Biochemist: A helical leucine, just past a loop serine, marks this site on phosphocarrier protein HPr from Peptococcaceae.

The target: MEREIIIKNRSGLHARPAAKLVAFAKGFAEKITLSKGEKSAPATSLLAILGLGISQGDKVKVAVEGEEAEQVLDQFAQFAEQLAQEEAR

The starting minibinder: MSKKEQLETLQRVKQTLDGIAMGGLDWADAVGSRRAERLWLRLIRVLSRPFRVVQRMEAVVRAQ

Predicted structure:
């Protein structure tokens, strides 16, 4: 199951929002993978995610594997959007 | 050392680097120090380079 999201954080997925995403992703048994272009990273690895170089406005593919992949994908995408909204305040 | 063992070792190095990065932020949050957090965020950016080197080593091993 995969979905493309746009990262709206002003400074992209820098270390602080990336760390929050990692902590959130670790709460799921399902495998979550983030991709930008030809690069991918498990959502549970902070340093791998930072290596993707995600800037504001970038399209990021979120892929989820497992029994409840669609529900997990919905929650993960929703959390990522909340992080951008919190940063904008 | 076998190809499998080489890849497993590189994976453990990556996991260690990630643990240092996350552990430092967890510690800074628990202490409540913004100075500690800023220092750890800088260290995390530094850790990204050795992490990428390990990723390149993995690619070399897999291509063998």
């Amino acid at each position: 199951m995969e979905r493309e999201i746009i990262i709206k954080n002003r400074s992209g997925l820098h270390a602080r929002p990336a760390a929050k995403l990692v902590a959130f992703a670790k709460g799921f048994a399902e495998k979550i993978t983030l991709s930008k272009g030809e690069k991918s990273a498990p959502a549970t690895s902070l340093l791998a995610i930072l290596g993707l170089g995600i800037s504001q406005g970038d399209k990021v593919k979120v892929a989820v594997e497992g029994e409840e992949a669609e529900q997990v994908l919905d929650q993960f995408a929703q959390f990522a959007e909340q992080l951008a909204q919190e940063e904008a305040r | 050392m076998s190809k499998k063992e080489q890849l497993e070792t590189l994976q453990r190095v990556k996991q260690t680097l990630d643990g240092i990065a996350m552990g430092g932020l967890d510690w800074a949050d628990a202490v409540g120090s913004r100075r500690a957090e800023r220092l750890w965020l800088r260290l995390i950016r530094v850790l990204s380079r050795p992490f990428r080197v390990v990723q390149r080593m993995e690619a070399v091993v897999r291509a063998q």

How do they meet, numbering along each chain?

Structural biologist: Every structure and binding verdict here comes from computation rather than experiment. On the binder's first helix, Asp18 hydrogen-bonds to target Ser45 and the backbone of Leu46 and Leu47. Binder Ala21, Met22, Ile44, Leu47 and Phe51 make nonpolar contacts, and binder Glu37 forms a salt bridge with target Arg16. Both chains have a Leu47.

Biochemist: Does tyrosine in place of binder Asp18 improve affinity?

Structural biologist: No, predicted affinity drops sharply. No reliable pose emerges, perhaps because the ring cannot fit where the small carboxylate meets the target backbone.

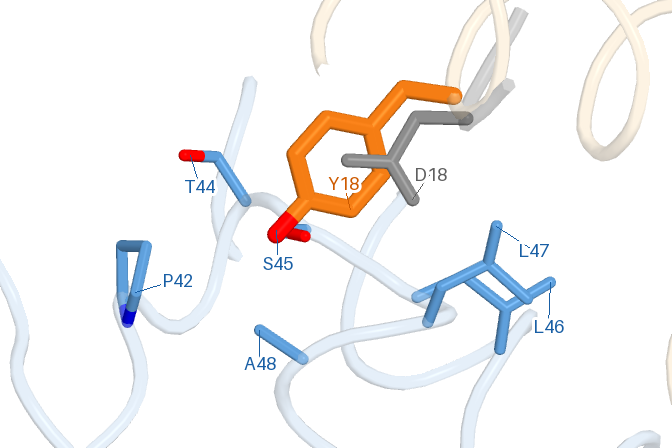
Tyrosine at 18, overlaid on the earlier pose near target Ser45 to Ala48, with the old side chain gray, the new orange and the target blue. Throughout, dashed lines are the polar contacts of just the one model drawn; the text counts only contacts that most of the models share.

Biochemist: With valine in place of Leu17, tyrosine in place of Asp29 and tryptophan in place of Phe51, is the binder tighter or looser?

Structural biologist: Much looser, as modelled. Val17 rests against target Leu47, Tyr29 reaches target Arg16 and Lys20, and Trp51 keeps phenylalanine's partners. The two Leu47 side chains part, but the contacts hardly explain so large a loss.

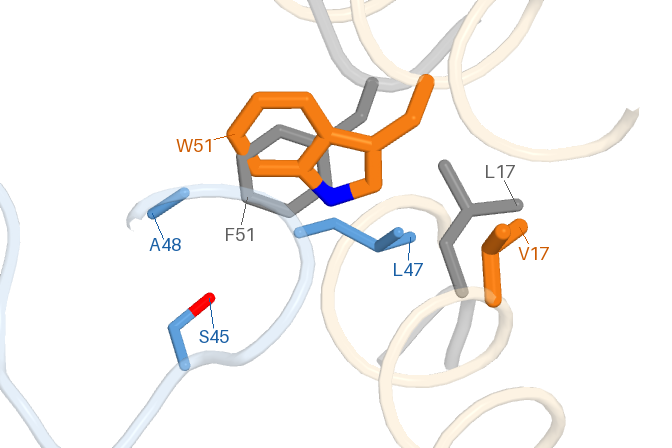
Tryptophan at 51 and valine at 17, with target Ser45, Leu47 and Ala48.

Biochemist: Do serine in place of Asp18, aspartate in place of binder Leu47 and asparagine in place of Phe51 help or hurt?

Structural biologist: They hurt predicted binding badly, leaving no dependable pose. The carboxylate at 18 and nonpolar cover for target Leu47 go together, so I cannot divide the blame.

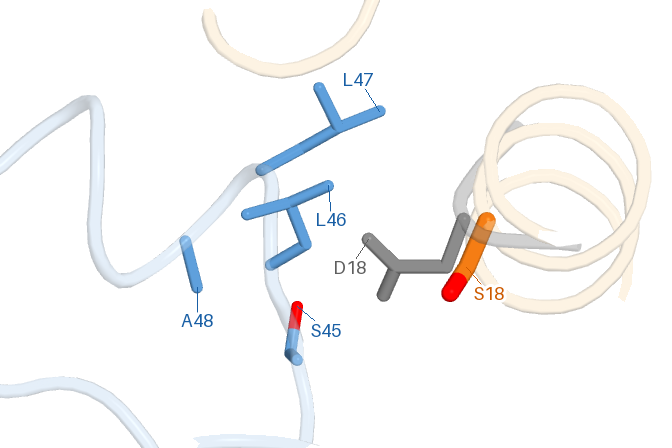
Serine at 18, overlaid on the earlier pose beside target Ser45 to Ala48.

Biochemist: Does affinity improve with asparagine in place of Asp18 and leucine in place of Ser48?

Structural biologist: No, computed affinity falls steeply, although Leu48 now lies against target Leu47 and Leu50. Asn18 keeps the bonds to target Ser45 and the Leu47 backbone but loses the one to Leu46. A neutral amide may suit those backbone NH groups less well, though the leucine could contribute.

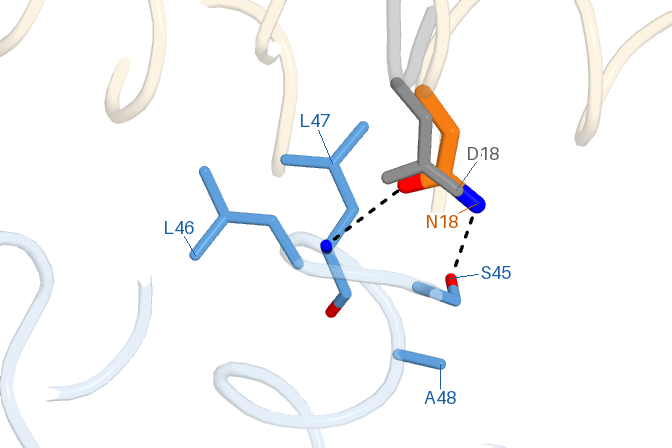
Asparagine at 18, with target Ser45 to Ala48.

Biochemist: Is leucine in place of Asp18 tighter or looser?

Structural biologist: Far looser in the prediction, with no settled pose. Leucine roughly matches aspartate's shape but cannot accept hydrogen bonds, suggesting that shape is insufficient.

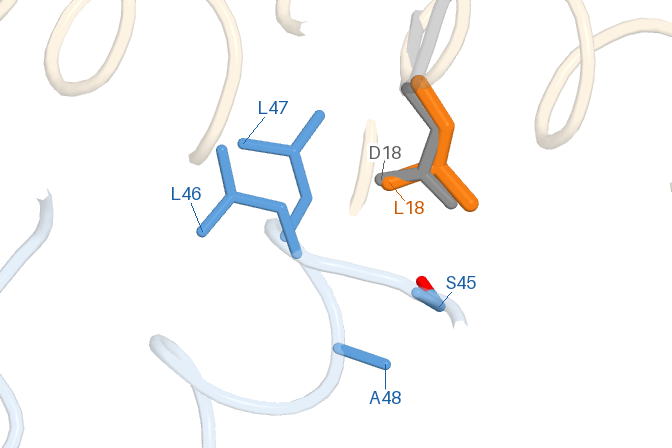
Leucine at 18, overlaid on the earlier pose by target Ser45 to Ala48.

Biochemist: Do phenylalanine in place of Leu17 and histidine in place of binder Leu47 help or hurt?

Structural biologist: They hurt modelled binding. Position 17 still only grazes target Leu47, and His47 gives up the leucine's packing against it. A polar ring may cover it poorly, but neither edit is isolated.

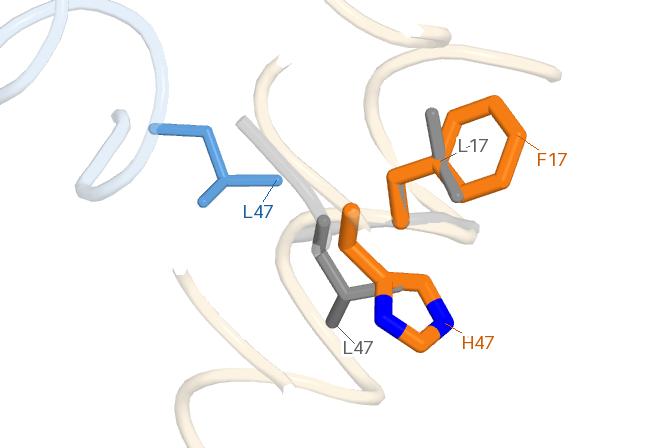
Histidine at 47 and phenylalanine at 17, with target Leu47.

Biochemist: Does leucine in place of Asp18 with tyrosine in place of Phe51 raise affinity?

Structural biologist: No, expected affinity plunges, and the pose is uncertain. Leu18 does that alone, so this says little about tyrosine.

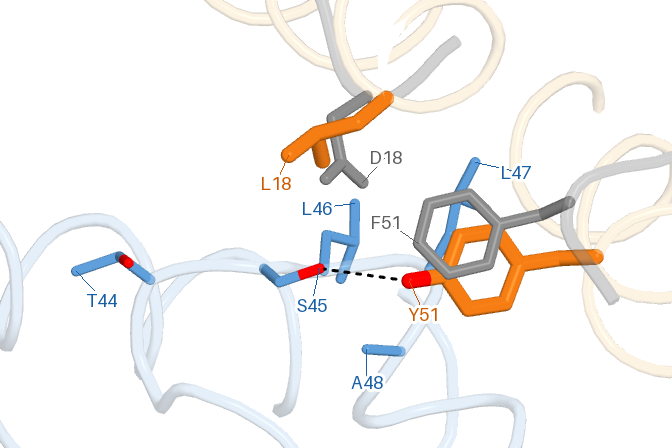
Leucine at 18 and tyrosine at 51, with target Thr44 to Ala48.

Biochemist: Tyrosine in place of Asp18 and leucine in place of Phe51: tighter or looser?

Structural biologist: Much looser, by prediction. As with Tyr18 alone, no convincing pose forms, and losing aspartate's hydrogen bonds could account for it.

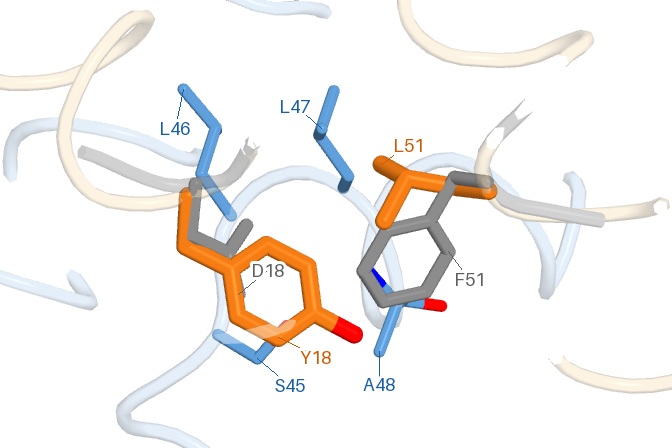
Tyrosine at 18 and leucine at 51, overlaid on the earlier pose near target Ser45 to Ala48.

Biochemist: Does isoleucine in place of Val13 help or hurt?

Structural biologist: It helps predicted binding and becomes the current lead. Neither residue touches the target consistently, so contacts don't explain the gain. The extra carbon might steady the binder's fold.

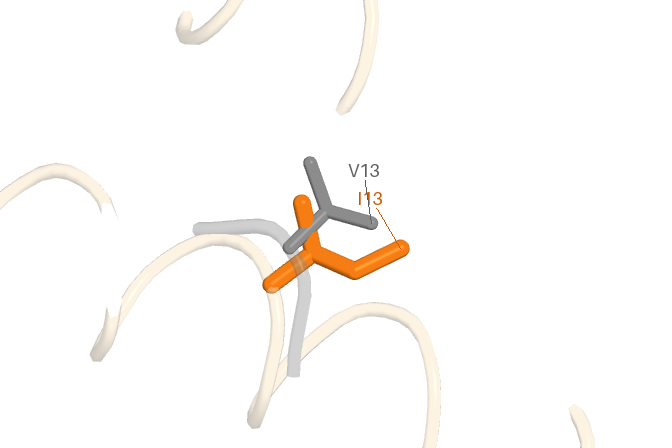
Isoleucine at 13, with no target residue close enough to draw.

Biochemist: Do isoleucine in place of Asp18 and leucine in place of Gln55 improve on the current lead?

Structural biologist: No, computed affinity drops heavily, without a trustworthy pose. Gln55 only brushes target Ala48, so I suspect the lost aspartate.

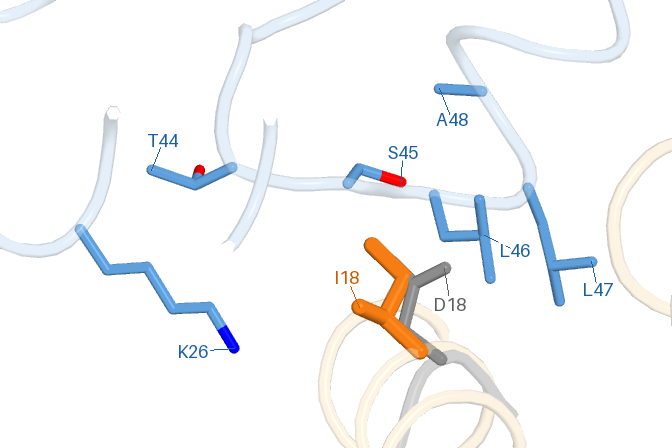
Isoleucine at 18, overlaid on the earlier pose near target Lys26 and Thr44 to Ala48.

Biochemist: Is valine in place of Phe51 tighter or looser?

Structural biologist: Far looser, as modelled. Phenylalanine spans target Leu47 and Ala48, while valine reaches only Leu47. This second-helix position seems to need the ring's reach.

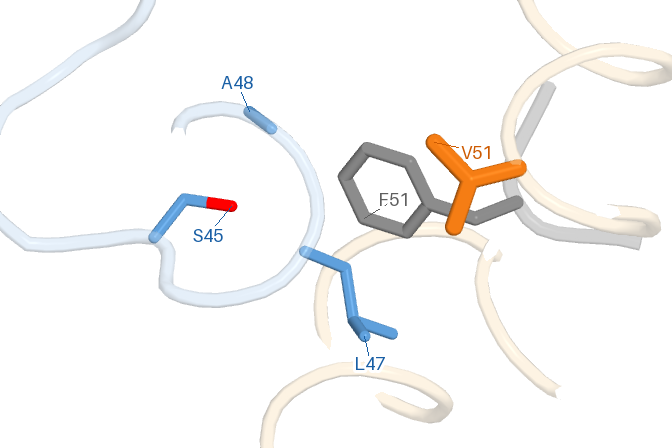
Valine at 51, with target Ser45, Leu47 and Ala48.

Biochemist: Do leucine in place of Ala21 and proline in place of Arg34 help or hurt?

Structural biologist: They help in the prediction, and both carry forward. Leu21 adds target Leu46 to alanine's contact with Leu47. Pro34 makes no steady contact, but binder Trp40 now settles against target Ala15 and Arg16, and Met22 reaches Ala23. Binder Asp18 and Leu47 stop packing against target Leu47.

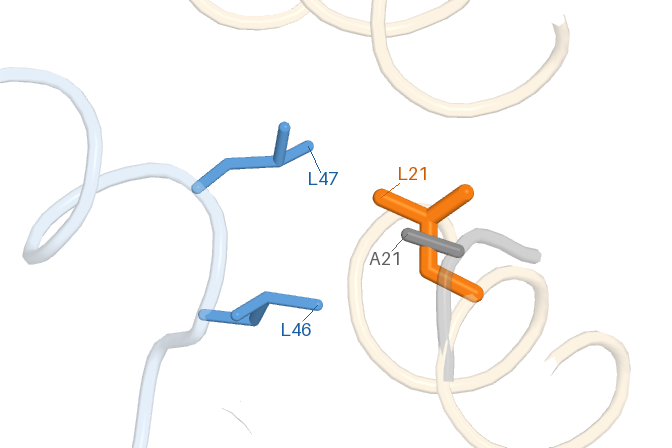
Leucine at 21, with target Leu46 and Leu47.

Biochemist: Does alanine in place of Leu21 improve affinity?

Structural biologist: No, predicted affinity is about steady, so the current lead stays. Position 21 loses target Leu46, while packing around target Leu47 recovers. That points to Pro34 for the preceding gain, perhaps through shaping the second helix.

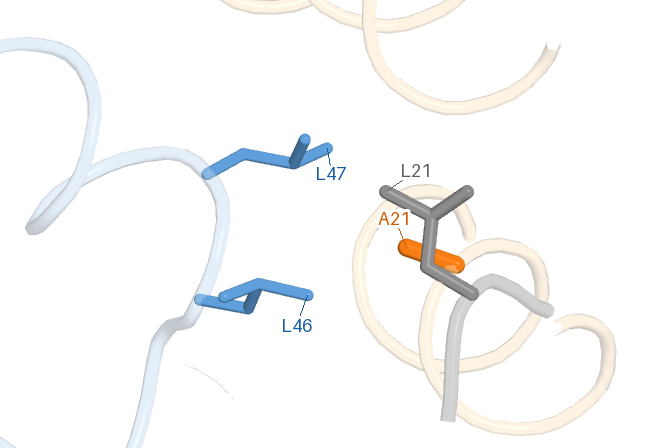
Alanine at 21, with target Leu46 and Leu47.

Biochemist: With alanine in place of Leu21, tyrosine in place of Leu25 and valine in place of Ile44, tighter or looser?

Structural biologist: Tighter, as computed, making this the current lead. Tyr25 lies against target Ala19, which leucine only skims, while position 44 remains in faint contact. Alanine alone changes little, so the gain probably involves Tyr25, Val44 or both.

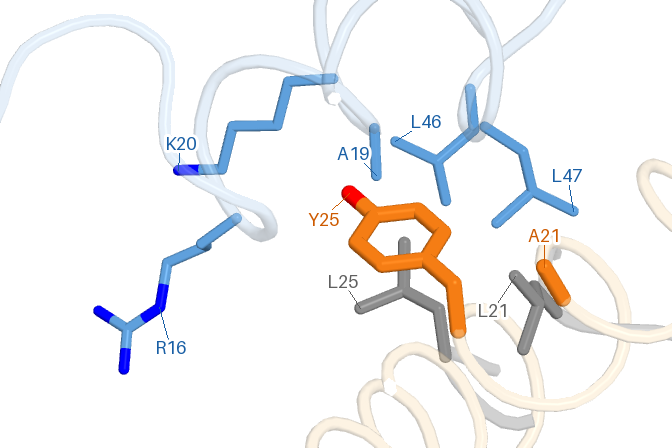
Alanine at 21 and tyrosine at 25, with target Arg16, Ala19, Lys20, Leu46 and Leu47.

Biochemist: Does tyrosine in place of Phe51 help or hurt?

Structural biologist: Neither, by prediction, so phenylalanine stays. The ring still covers target Leu47 and Ala48, and a new hydrogen bond to Ser45 brings no clear benefit, possibly because the hydroxyl must shed water.

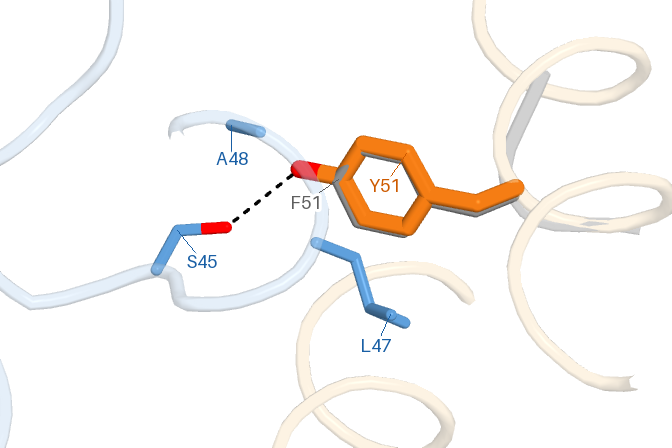
Tyrosine at 51, with target Ser45, Leu47 and Ala48.

Biochemist: Does affinity rise with histidine in place of Ala21 and methionine in place of both binder Leu47 and Phe51?

Structural biologist: No, modelled affinity falls a long way, and no credible pose remains. All three positions border target Leu47, so crowding or lost ring packing could be responsible.

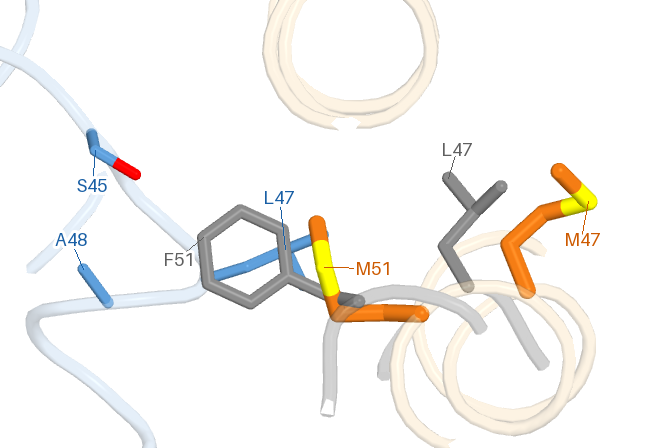
Methionines at 51 and 47, with target Ser45, Leu47 and Ala48.

Biochemist: Isoleucine in place of Leu17, histidine in place of Met22 and glutamine in place of Tyr25: tighter or looser?

Structural biologist: Much looser, the prediction says. His22 gives up methionine's hold on target Ala19, Val22 and Leu46, and Gln25 scarcely reaches Ala19. Ile17 gains packing on target Leu47 as binder Ala21 and Leu47 lose it. Polar replacements probably suit this nonpolar patch poorly.

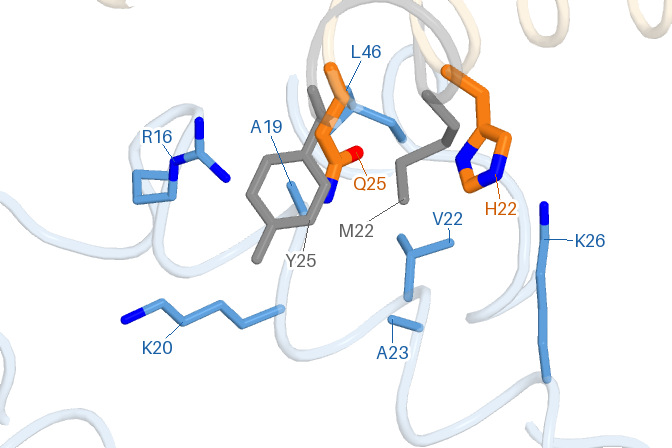
Histidine at 22 and glutamine at 25, with target Arg16, Ala19, Lys20, Val22, Ala23, Lys26 and Leu46.

Biochemist: Do tyrosines in place of Met22 and Phe51 help or hurt?

Structural biologist: They hurt expected binding. Tyr51 behaves as before and is neutral alone, which implicates Tyr22. It keeps target Val22 but trades Ala19 and Leu46 for Ala23 and Lys26, apparently unable to settle where flexible methionine does.

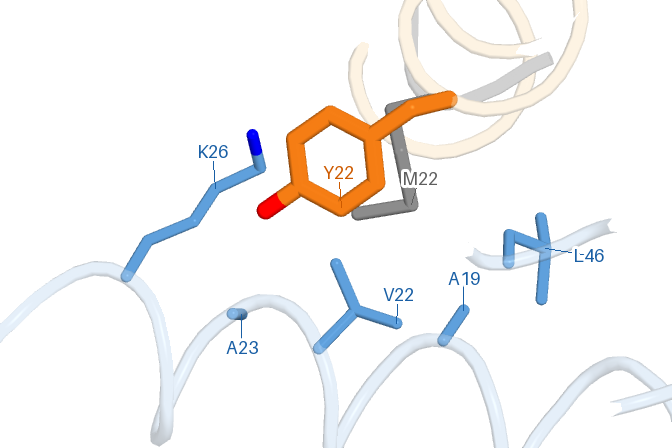
Tyrosine at 22, with target Ala19, Val22, Ala23, Lys26 and Leu46.

Biochemist: Which design comes out best?

Structural biologist: The one that adds Ile13, Tyr25, Pro34 and Val44 to the start, with a confident pose and far better predicted binding.

Its sequence: MSKKEQLETLQRIKQTLDGIAMGGYDWADAVGSPRAERLWLRLVRVLSRPFRVVQRMEAVVRAQ

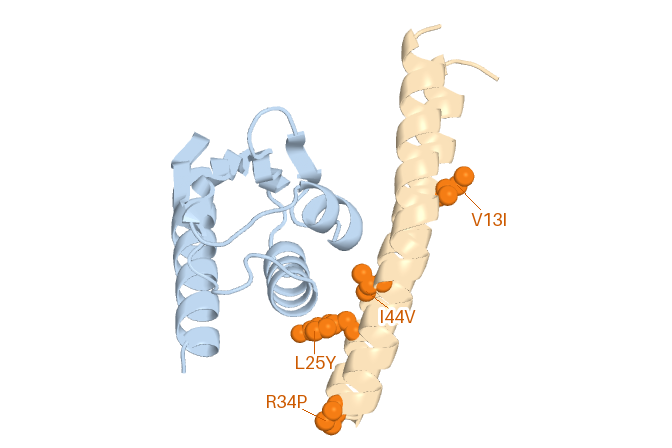
The final complex, target pale blue and binder pale orange, with side chains that differ from the start as orange spheres.

Biochemist: What does this target want from a binder?

Structural biologist: The predictions favor aspartate at binder position 18, bonding to target Ser45 and the backbone just beyond it. Every variant replacing it fares far worse. They favor phenylalanine or tyrosine at 51 over target Leu47 and Ala48, supported by binder Leu47 and alanine or leucine at 21, and methionine at 22 against target Ala19, Val22 and Leu46.

Binder Tyr25 and Trp40 cover target Ala19, with Trp40 also on Ala15 and Arg16, while Glu37 supplies the salt bridge to Arg16. None of those three is tested alone. Ile13 and probably Pro34 help indirectly. The predictions argue against shrinking 51 to valine, putting a ring at 22 and, more tentatively, placing polar side chains against the target's nonpolar patch.